# Design review: a nanobody against a copper-binding protein

Target, a copper-binding protein: MRTIFLSALVGASVSFASYTVQANQTWQGHGVVQSISDSAVMLRHEAIPELKWPAMTMPFTLSAGATLNDAKPGDEVTFTLERAGDGFQIISLTPAR

Starting nanobody, numbered sequentially along the chain: QVQLQESGGGLVEAGGSLRLSCLGSGLSISGYLMGWFRQAPGKEREFVASISSSGGRTNYADSVKGRFTISRDNAKNTVYLQMSSLKPEDTAVYYCAGFSPDSPAVWGQGTQVTVSS

In silico complex, binder last:
Amino acid sequence: MRTIFLSALVGASVSFASYTVQANQTWQGHGVVQSISDSAVMLRHEAIPELKWPAMTMPFTLSAGATLNDAKPGDEVTFTLERAGDGFQIISLTPAR
Amino acid sequence: QVQLQESGGGLVEAGGSLRLSCLGSGLSISGYLMGWFRQAPGKEREFVASISSSGGRTNYADSVKGRFTISRDNAKNTVYLQMSSLKPEDTAVYYCAGFSPDSPAVWGQGTQVTVSS
Repeated sequence: MRTIFLSALVGASVSFASYTVQANQTWQGHGVVQSISDSAVMLRHEAIPELKWPAMTMPFTLSAGATLNDAKPGDEVTFTLERAGDGFQIISLTPAR
Repeated sequence: QVQLQESGGGLVEAGGSLRLSCLGSGLSISGYLMGWFRQAPGKEREFVASISSSGGRTNYADSVKGRFTISRDNAKNTVYLQMSSLKPEDTAVYYCAGFSPDSPAVWGQGTQVTVSS
């Protein structure tokens, strides 16, 4: 009861706080949805200067559990990108309504 | 200093073929997702094709699927776009690009492709 409970309690508290401080880097962009499937979205988007991306149309992989907020082809959206290995994935689309 | 350099563009008749090359110079492409984009006058730059860093996954715009093939040779530090069954609508400046979450995107200067009817 002595050392085991103290170690578990302290480790759990500190570890979770440490993990929440080190969130994945994200980027925001704005664009128009061209098409959506279960796994990808085609966006005609405005420039994203942080990434040196000009305005362009390109596909993005959707993360598992991405929040789509009923976005549909033709919608103007704000989108959030997140690191996914060597690349990027969309974690949310938010229609401007 | 140019880090990506496209070559192989030119004038070709409809139905013809071209092979574009993109050479890394001072940049190793092996850690990058590599892509081809194109831009016609008065239009935004649009995605054509991409290839994962290992070469195991490719993607194509619907407008080029079945006609264009992207490939890479990491040992030669080069990405290719084999274009077949070319149409006047394929006329554009073609850009090579490299993407990584760990660094800003890298873009080539572009190579003109003109498809005459």

All structures and binding changes here are computed predictions, not laboratory observations.

## CDR3 at the target's R83

The first candidate made the swap D102S in the binder's CDR3, and against the starting sequence the computed outcome was negative for binding. D102 had formed a salt bridge with the target's R83, which a neutral serine cannot do. The variant could not be placed on the target with confidence, suggesting that the charge pair helped anchor the starting arrangement. D102 stayed.

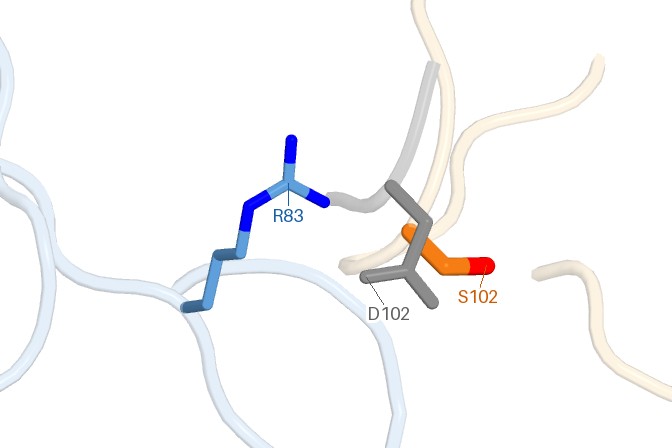
D102S beside the target's R83, with the old side chain in gray, the new one in orange and the target in blue. Only one of the repeated predictions is pictured each time, with dashes for its possible hydrogen bonds; a bond that most other predictions lack is treated as absent in the text.

The neighbouring swap, P101S, was a predicted upgrade to binding. The proline had rested against the target's R83, D86, G87 and F88. Serine kept only R83 and F88, but its backbone now hydrogen-bonded to R83, and the binder's P104 picked up the target's L51. Removing the proline ring may have let the loop settle into a better hydrogen-bonding geometry. This candidate became the parent sequence, the basis for subsequent swaps and comparisons.

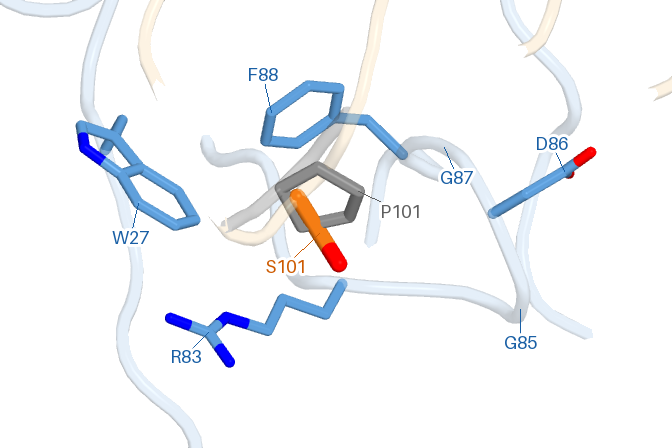
P101S with the target's W27, R83, G85, D86, G87 and F88.

## The loops facing the target's P59, D86 and W53

Following N59Y in CDR2, the modelled complex was far less stable. The asparagine had only grazed the target's P59, and tyrosine found no lasting partner. The contact between the binder's P104 and the target's L51 also disappeared, but these small changes did not explain so large a drop. The swap was discarded.

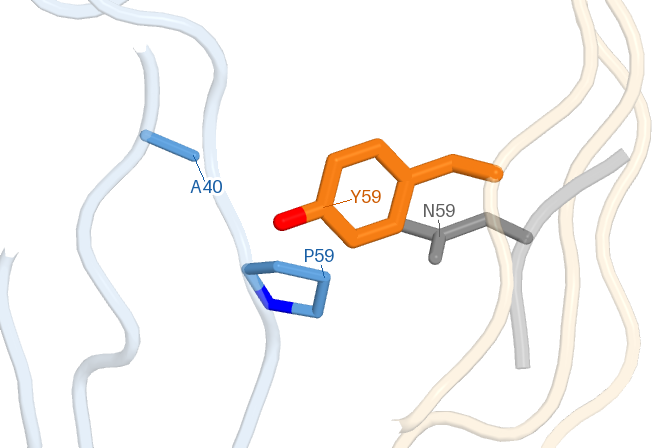
N59Y with the target's A40 and P59.

L33M, in CDR1, seemed to hurt predicted binding. Leucine had sat at the edge of the target's D86, while the more flexible methionine made no consistent contact. Leucine's branched shape may have suited the site better, although the contacts offered little evidence. L33 was retained.

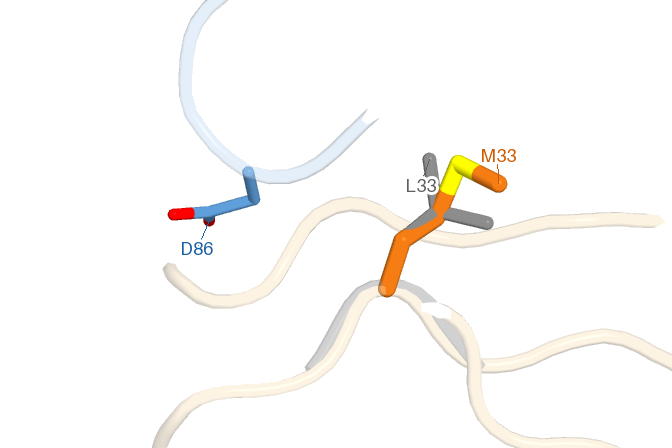
L33M near the target's D86.

All told, the F99V variant, altered in CDR3, was predicted to bind more weakly. Valine still touched the target's W53, as phenylalanine had, but the binder shifted. Its S52 and S53 gained hydrogen bonds to the target's D86, while framework residues E44 and R45 lost packing on the target's R44 and P54, and R45 lost a backbone hydrogen bond to the target's T57. An aromatic ring probably supported the target's tryptophan better, and F99 stayed.

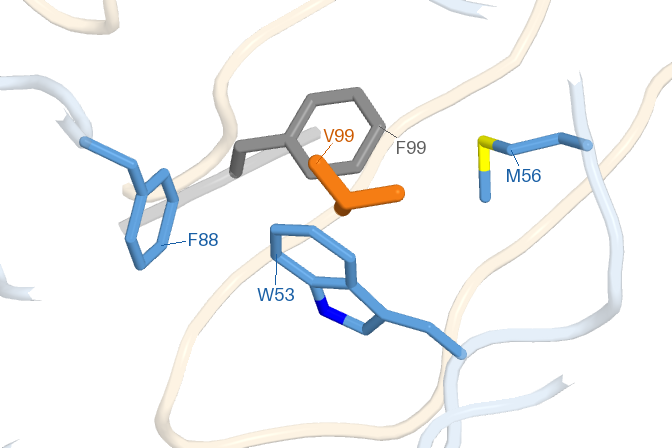
F99V with the target's W53, M56 and F88.

When G31S was introduced into CDR1, computed binding was essentially unchanged. Glycine and serine alike only skimmed the target's D86, consistent with a peripheral position. The parent sequence kept its glycine.

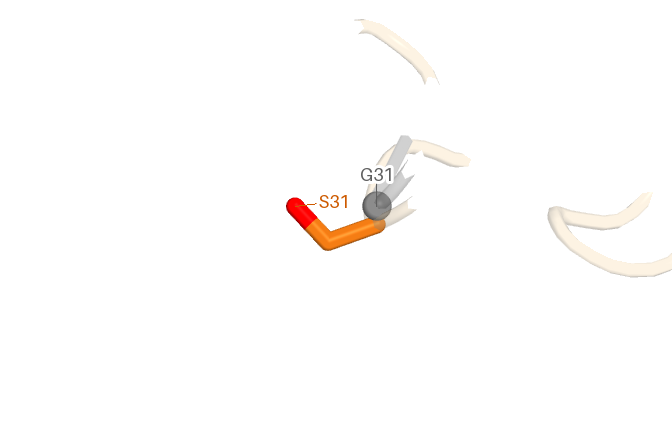
Close-up of G31S, with no target residue near enough to be drawn.

The next candidate combined S52N in CDR2 with F99R in CDR3, and its computed outcome was negative for binding. Binder position 52 remained marginal to the target's D86. Arginine at 99 lay against the target's W53 and reached F88, while the binder's S101 lost F88 and its L33 gained D86. Placing a charge among aromatic rings may have been costly, but the two swaps could not be judged separately. Neither was kept.

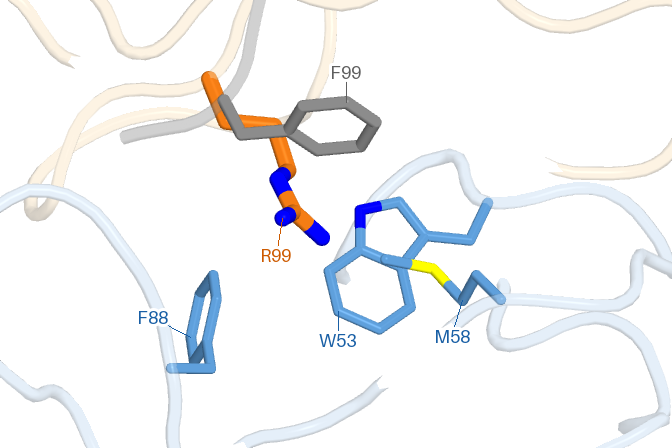
F99R with the target's W53, M58 and F88.

## CDR3 beside the target's F88

S101W amounted to a predicted downgrade. Tryptophan packed on the target's W27 as well as R83 and F88, but gave up the backbone hydrogen bond to R83. The binder moved, gaining contacts with the target's P59 and M56 and losing the same framework contacts as with F99V. The large ring apparently fitted only at the expense of the surrounding interface, so serine remained.

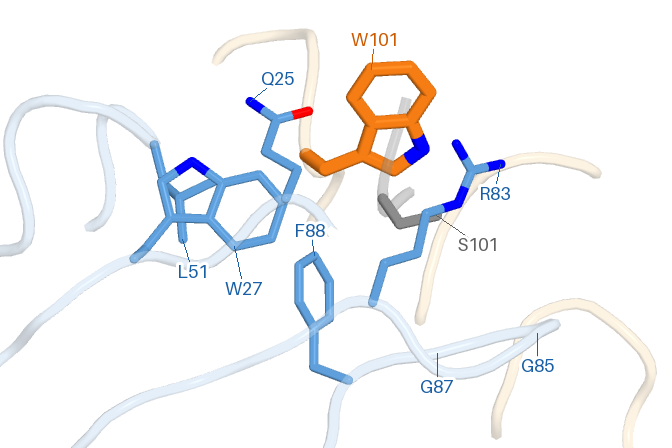
S101W with the target's Q25, W27, L51, R83, G85, G87 and F88.

Following S100T, the complex was predicted to be less stable. Both residues made only glancing contact with the target's D86 and F88, so the contacts gave no explanation. Threonine's branching may have disturbed the shape of the loop. The swap was dropped.

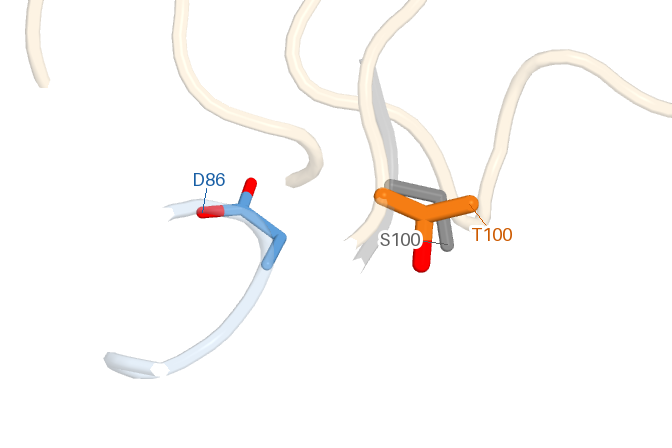
S100T near the target's D86.

## Around the target's D86 loop and T61

S53W, in CDR2, appeared to help predicted binding greatly. The binder's serine had engaged only the target's D86, through packing and hydrogen bonds. Tryptophan spread across the target's R83, D86, G87 and F88 and still hydrogen-bonded to D86 through its backbone. A broad, flat ring plausibly suited this surface, where a glycine leaves the backbone exposed near a phenylalanine.

The binder also repositioned. Its L33 came onto the target's F88 and its S52 hydrogen-bonded to D86, while framework residues F37, E44 and R45 lost packing on the target's M56, R44 and P54. Here the gains apparently outweighed the framework losses, and this candidate became the parent sequence.

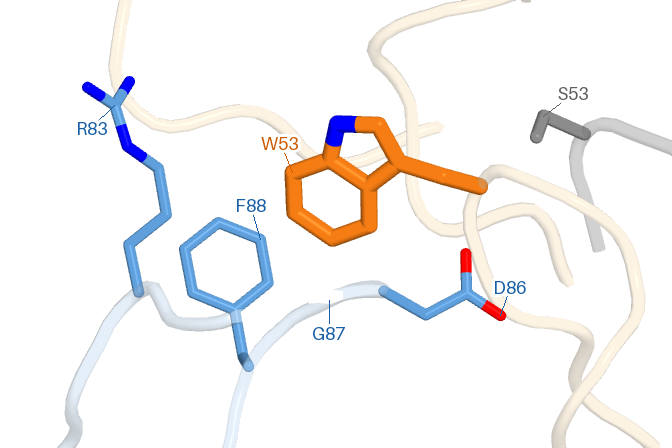
S53W with the target's R83, D86, G87 and F88.

Overall, the variant carrying S54Y and R57D, both in CDR2, was predicted to bind more strongly. Tyrosine at 54 traded serine's side-chain hydrogen bond to the target's D86 for packing, and kept the backbone bond. Aspartate at 57 hydrogen-bonded to the target's T61, which arginine had merely touched, and the binder's N59 bonded to T61 too.

The binder's W53 exchanged its bond to the backbone of the target's D86 for one to the backbone of G85, and the binder's A105 lost packing on the target's W53. Better polar pairing at T61 was one plausible source of the gain, though neither swap was tested alone. Both entered the parent sequence.

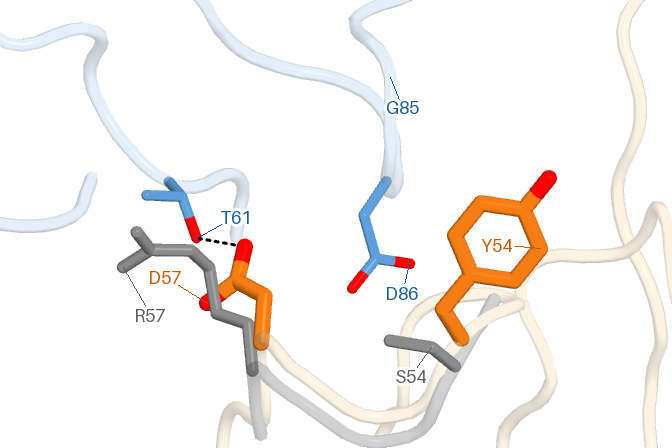
S54Y and R57D with the target's T61, G85 and D86.

When D57E and N59F were introduced together, modelled binding hardly changed. Glutamate preserved the hydrogen bond and packing at the target's T61. Phenylalanine gave up asparagine's bond to T61 but packed along the target's A40, P59, F60 and T61, perhaps an even trade. Despite the earlier N59Y result, an aromatic residue could therefore sit at 59 in this setting. The parent sequence stood.

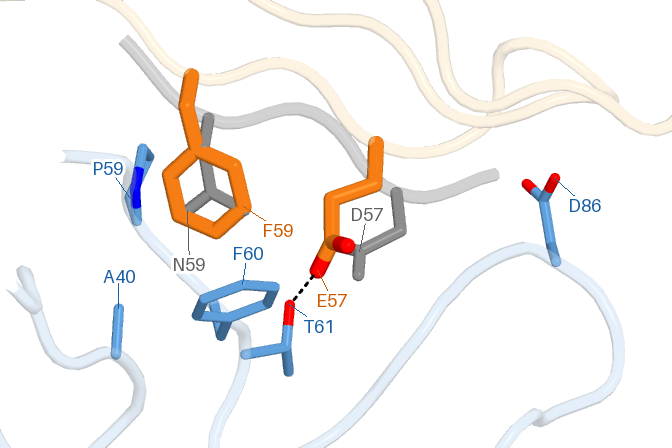
D57E and N59F with the target's A40, P59, F60, T61 and D86.

For L33R, the computed outcome was strongly negative for binding. The binder's L33 now packed on the target's F88, and with arginine there no reliable bound arrangement emerged. A long, charged side chain probably fitted this nonpolar contact poorly, even with the target's acidic D86 nearby. Leucine stayed.

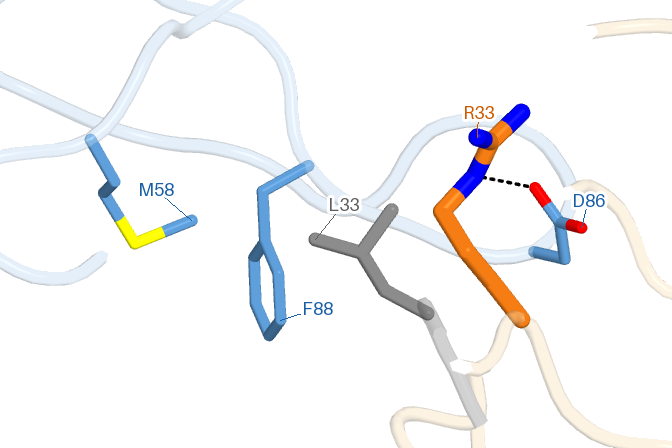
L33R with the target's M58, D86 and F88.

G56P with N59Q, both in CDR2, was a large predicted downgrade. Glutamine reproduced asparagine's contacts with the target's P59 and T61, whereas proline lost glycine's backbone hydrogen bond to the target's D86. The binder's D57 let go of T61, and its W53 switched from the backbone of G85 to that of D86. New packing of the binder's W107 on the target's P54 did not compensate. Proline, rigid and lacking a backbone NH, was the likelier cause, but it was never isolated. Both swaps were discarded.

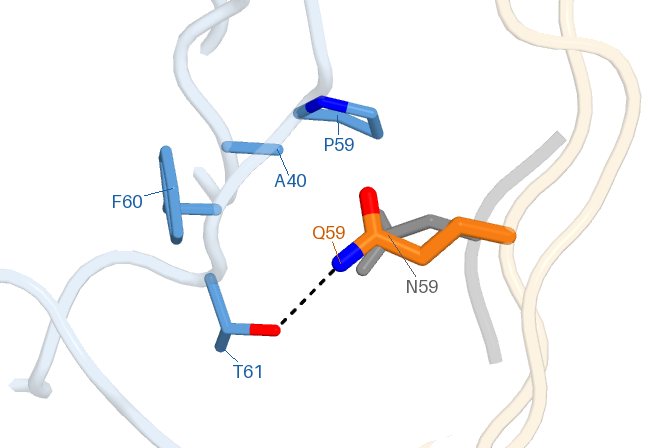
N59Q with the target's A40, P59, F60 and T61.

## The surface around the target's W27 and F88

Following S101L and S103I in CDR3, the modelled complex was less stable. Serine 101 had been packing on the target's W27 and F88 and hydrogen-bonding to R83. Leucine extended the packing to the target's W53, L81, E82 and R83 but lost that bond, and isoleucine at 103 lost serine's faint contact with the target's L51.

The binder's F37 and F99 gained the target's M56 and M58, while its D57 and N59 loosened their hold on T61. As with S101W, more packing at 101 came with losses elsewhere, although S103I may have contributed. Neither swap was carried forward.

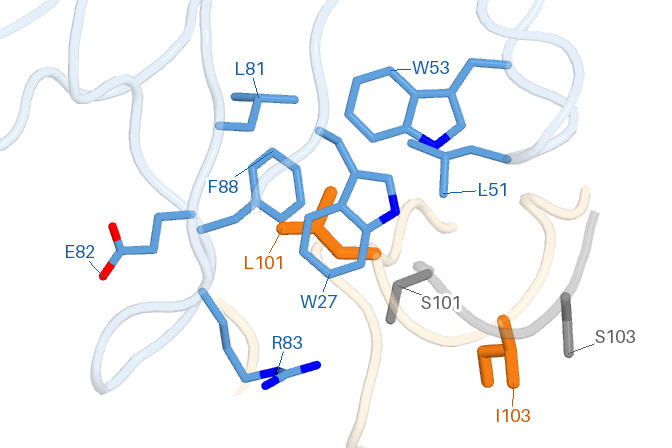
S101L and S103I with the target's W27, L51, W53, L81, E82, R83 and F88.

W53S with S101P, restoring two starting residues, appeared to hurt predicted binding severely. Serine at 53 kept only a hydrogen bond to the target's D86. Proline at 101 covered the target's W27, R83, D86, G87 and F88 but lost the hydrogen bond to R83.

The binder shifted, recovering its D102 salt bridge and framework contacts with the target's M56 and T57, while its L33 left F88 and its S52 left D86. The result agreed with the separate gains from S53W and P101S, and the parent sequence was kept.

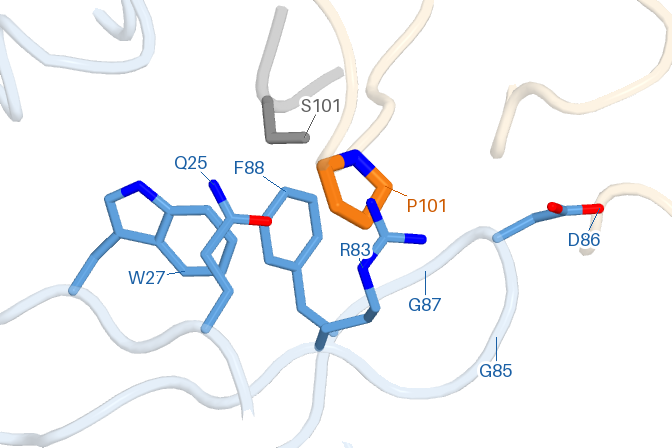
S101P with the target's Q25, W27, R83, G85, D86, G87 and F88.

## What the target wants from a binder

The best design carried S53W, S54Y, R57D and P101S. It was predicted to bind far better than the starting nanobody, with a confidently modelled interface.

Final sequence: QVQLQESGGGLVEAGGSLRLSCLGSGLSISGYLMGWFRQAPGKEREFVASISWYGGDTNYADSVKGRFTISRDNAKNTVYLQMSSLKPEDTAVYYCAGFSSDSPAVWGQGTQVTVSS

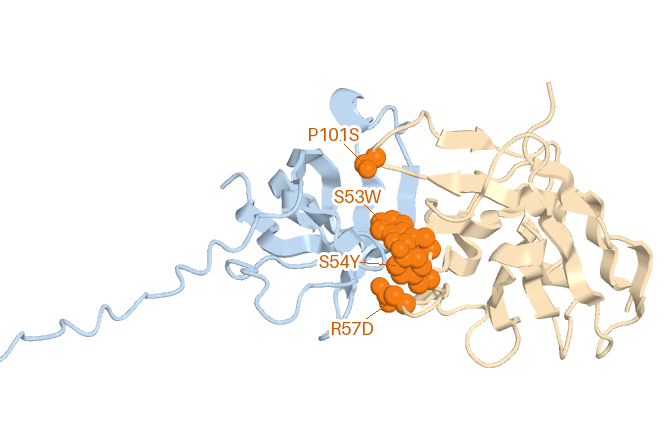
The whole final complex, with the target in pale blue, the binder in pale orange and side chains that differ from the start as orange spheres.

The predictions favored an interface centred on the target's stretch from R83 to F88. Tryptophan at binder position 53 covered it and gave the largest gain. Around that ring, the binder's S52 and the backbones of W53, Y54 and G56 hydrogen-bonded to the target's D86, while L33 supplied nonpolar packing on F88. At the target's T61, hydrogen-bonding partners such as D57 and N59 were favored, with the E57 and F59 pair about as good.

In CDR3, the predictions favored phenylalanine at 99 against the target's W53 and M56, and serine at both 100 and 101, the latter bonding to the target's R83. The binder's P104 and A105 held the target's K52, and framework F47 covered its M58 and P59. D102 mattered in the starting design, although its salt bridge was absent from the final model.

The predictions argued against arginine or methionine at binder position 33, valine at 99, tyrosine at 59 in the early arrangement, threonine at 100, and proline or bulk at 101. Proline at 56 and arginine at 99 were suspect on paired evidence only. Extra packing was a poor guide when it came at the cost of existing hydrogen bonds.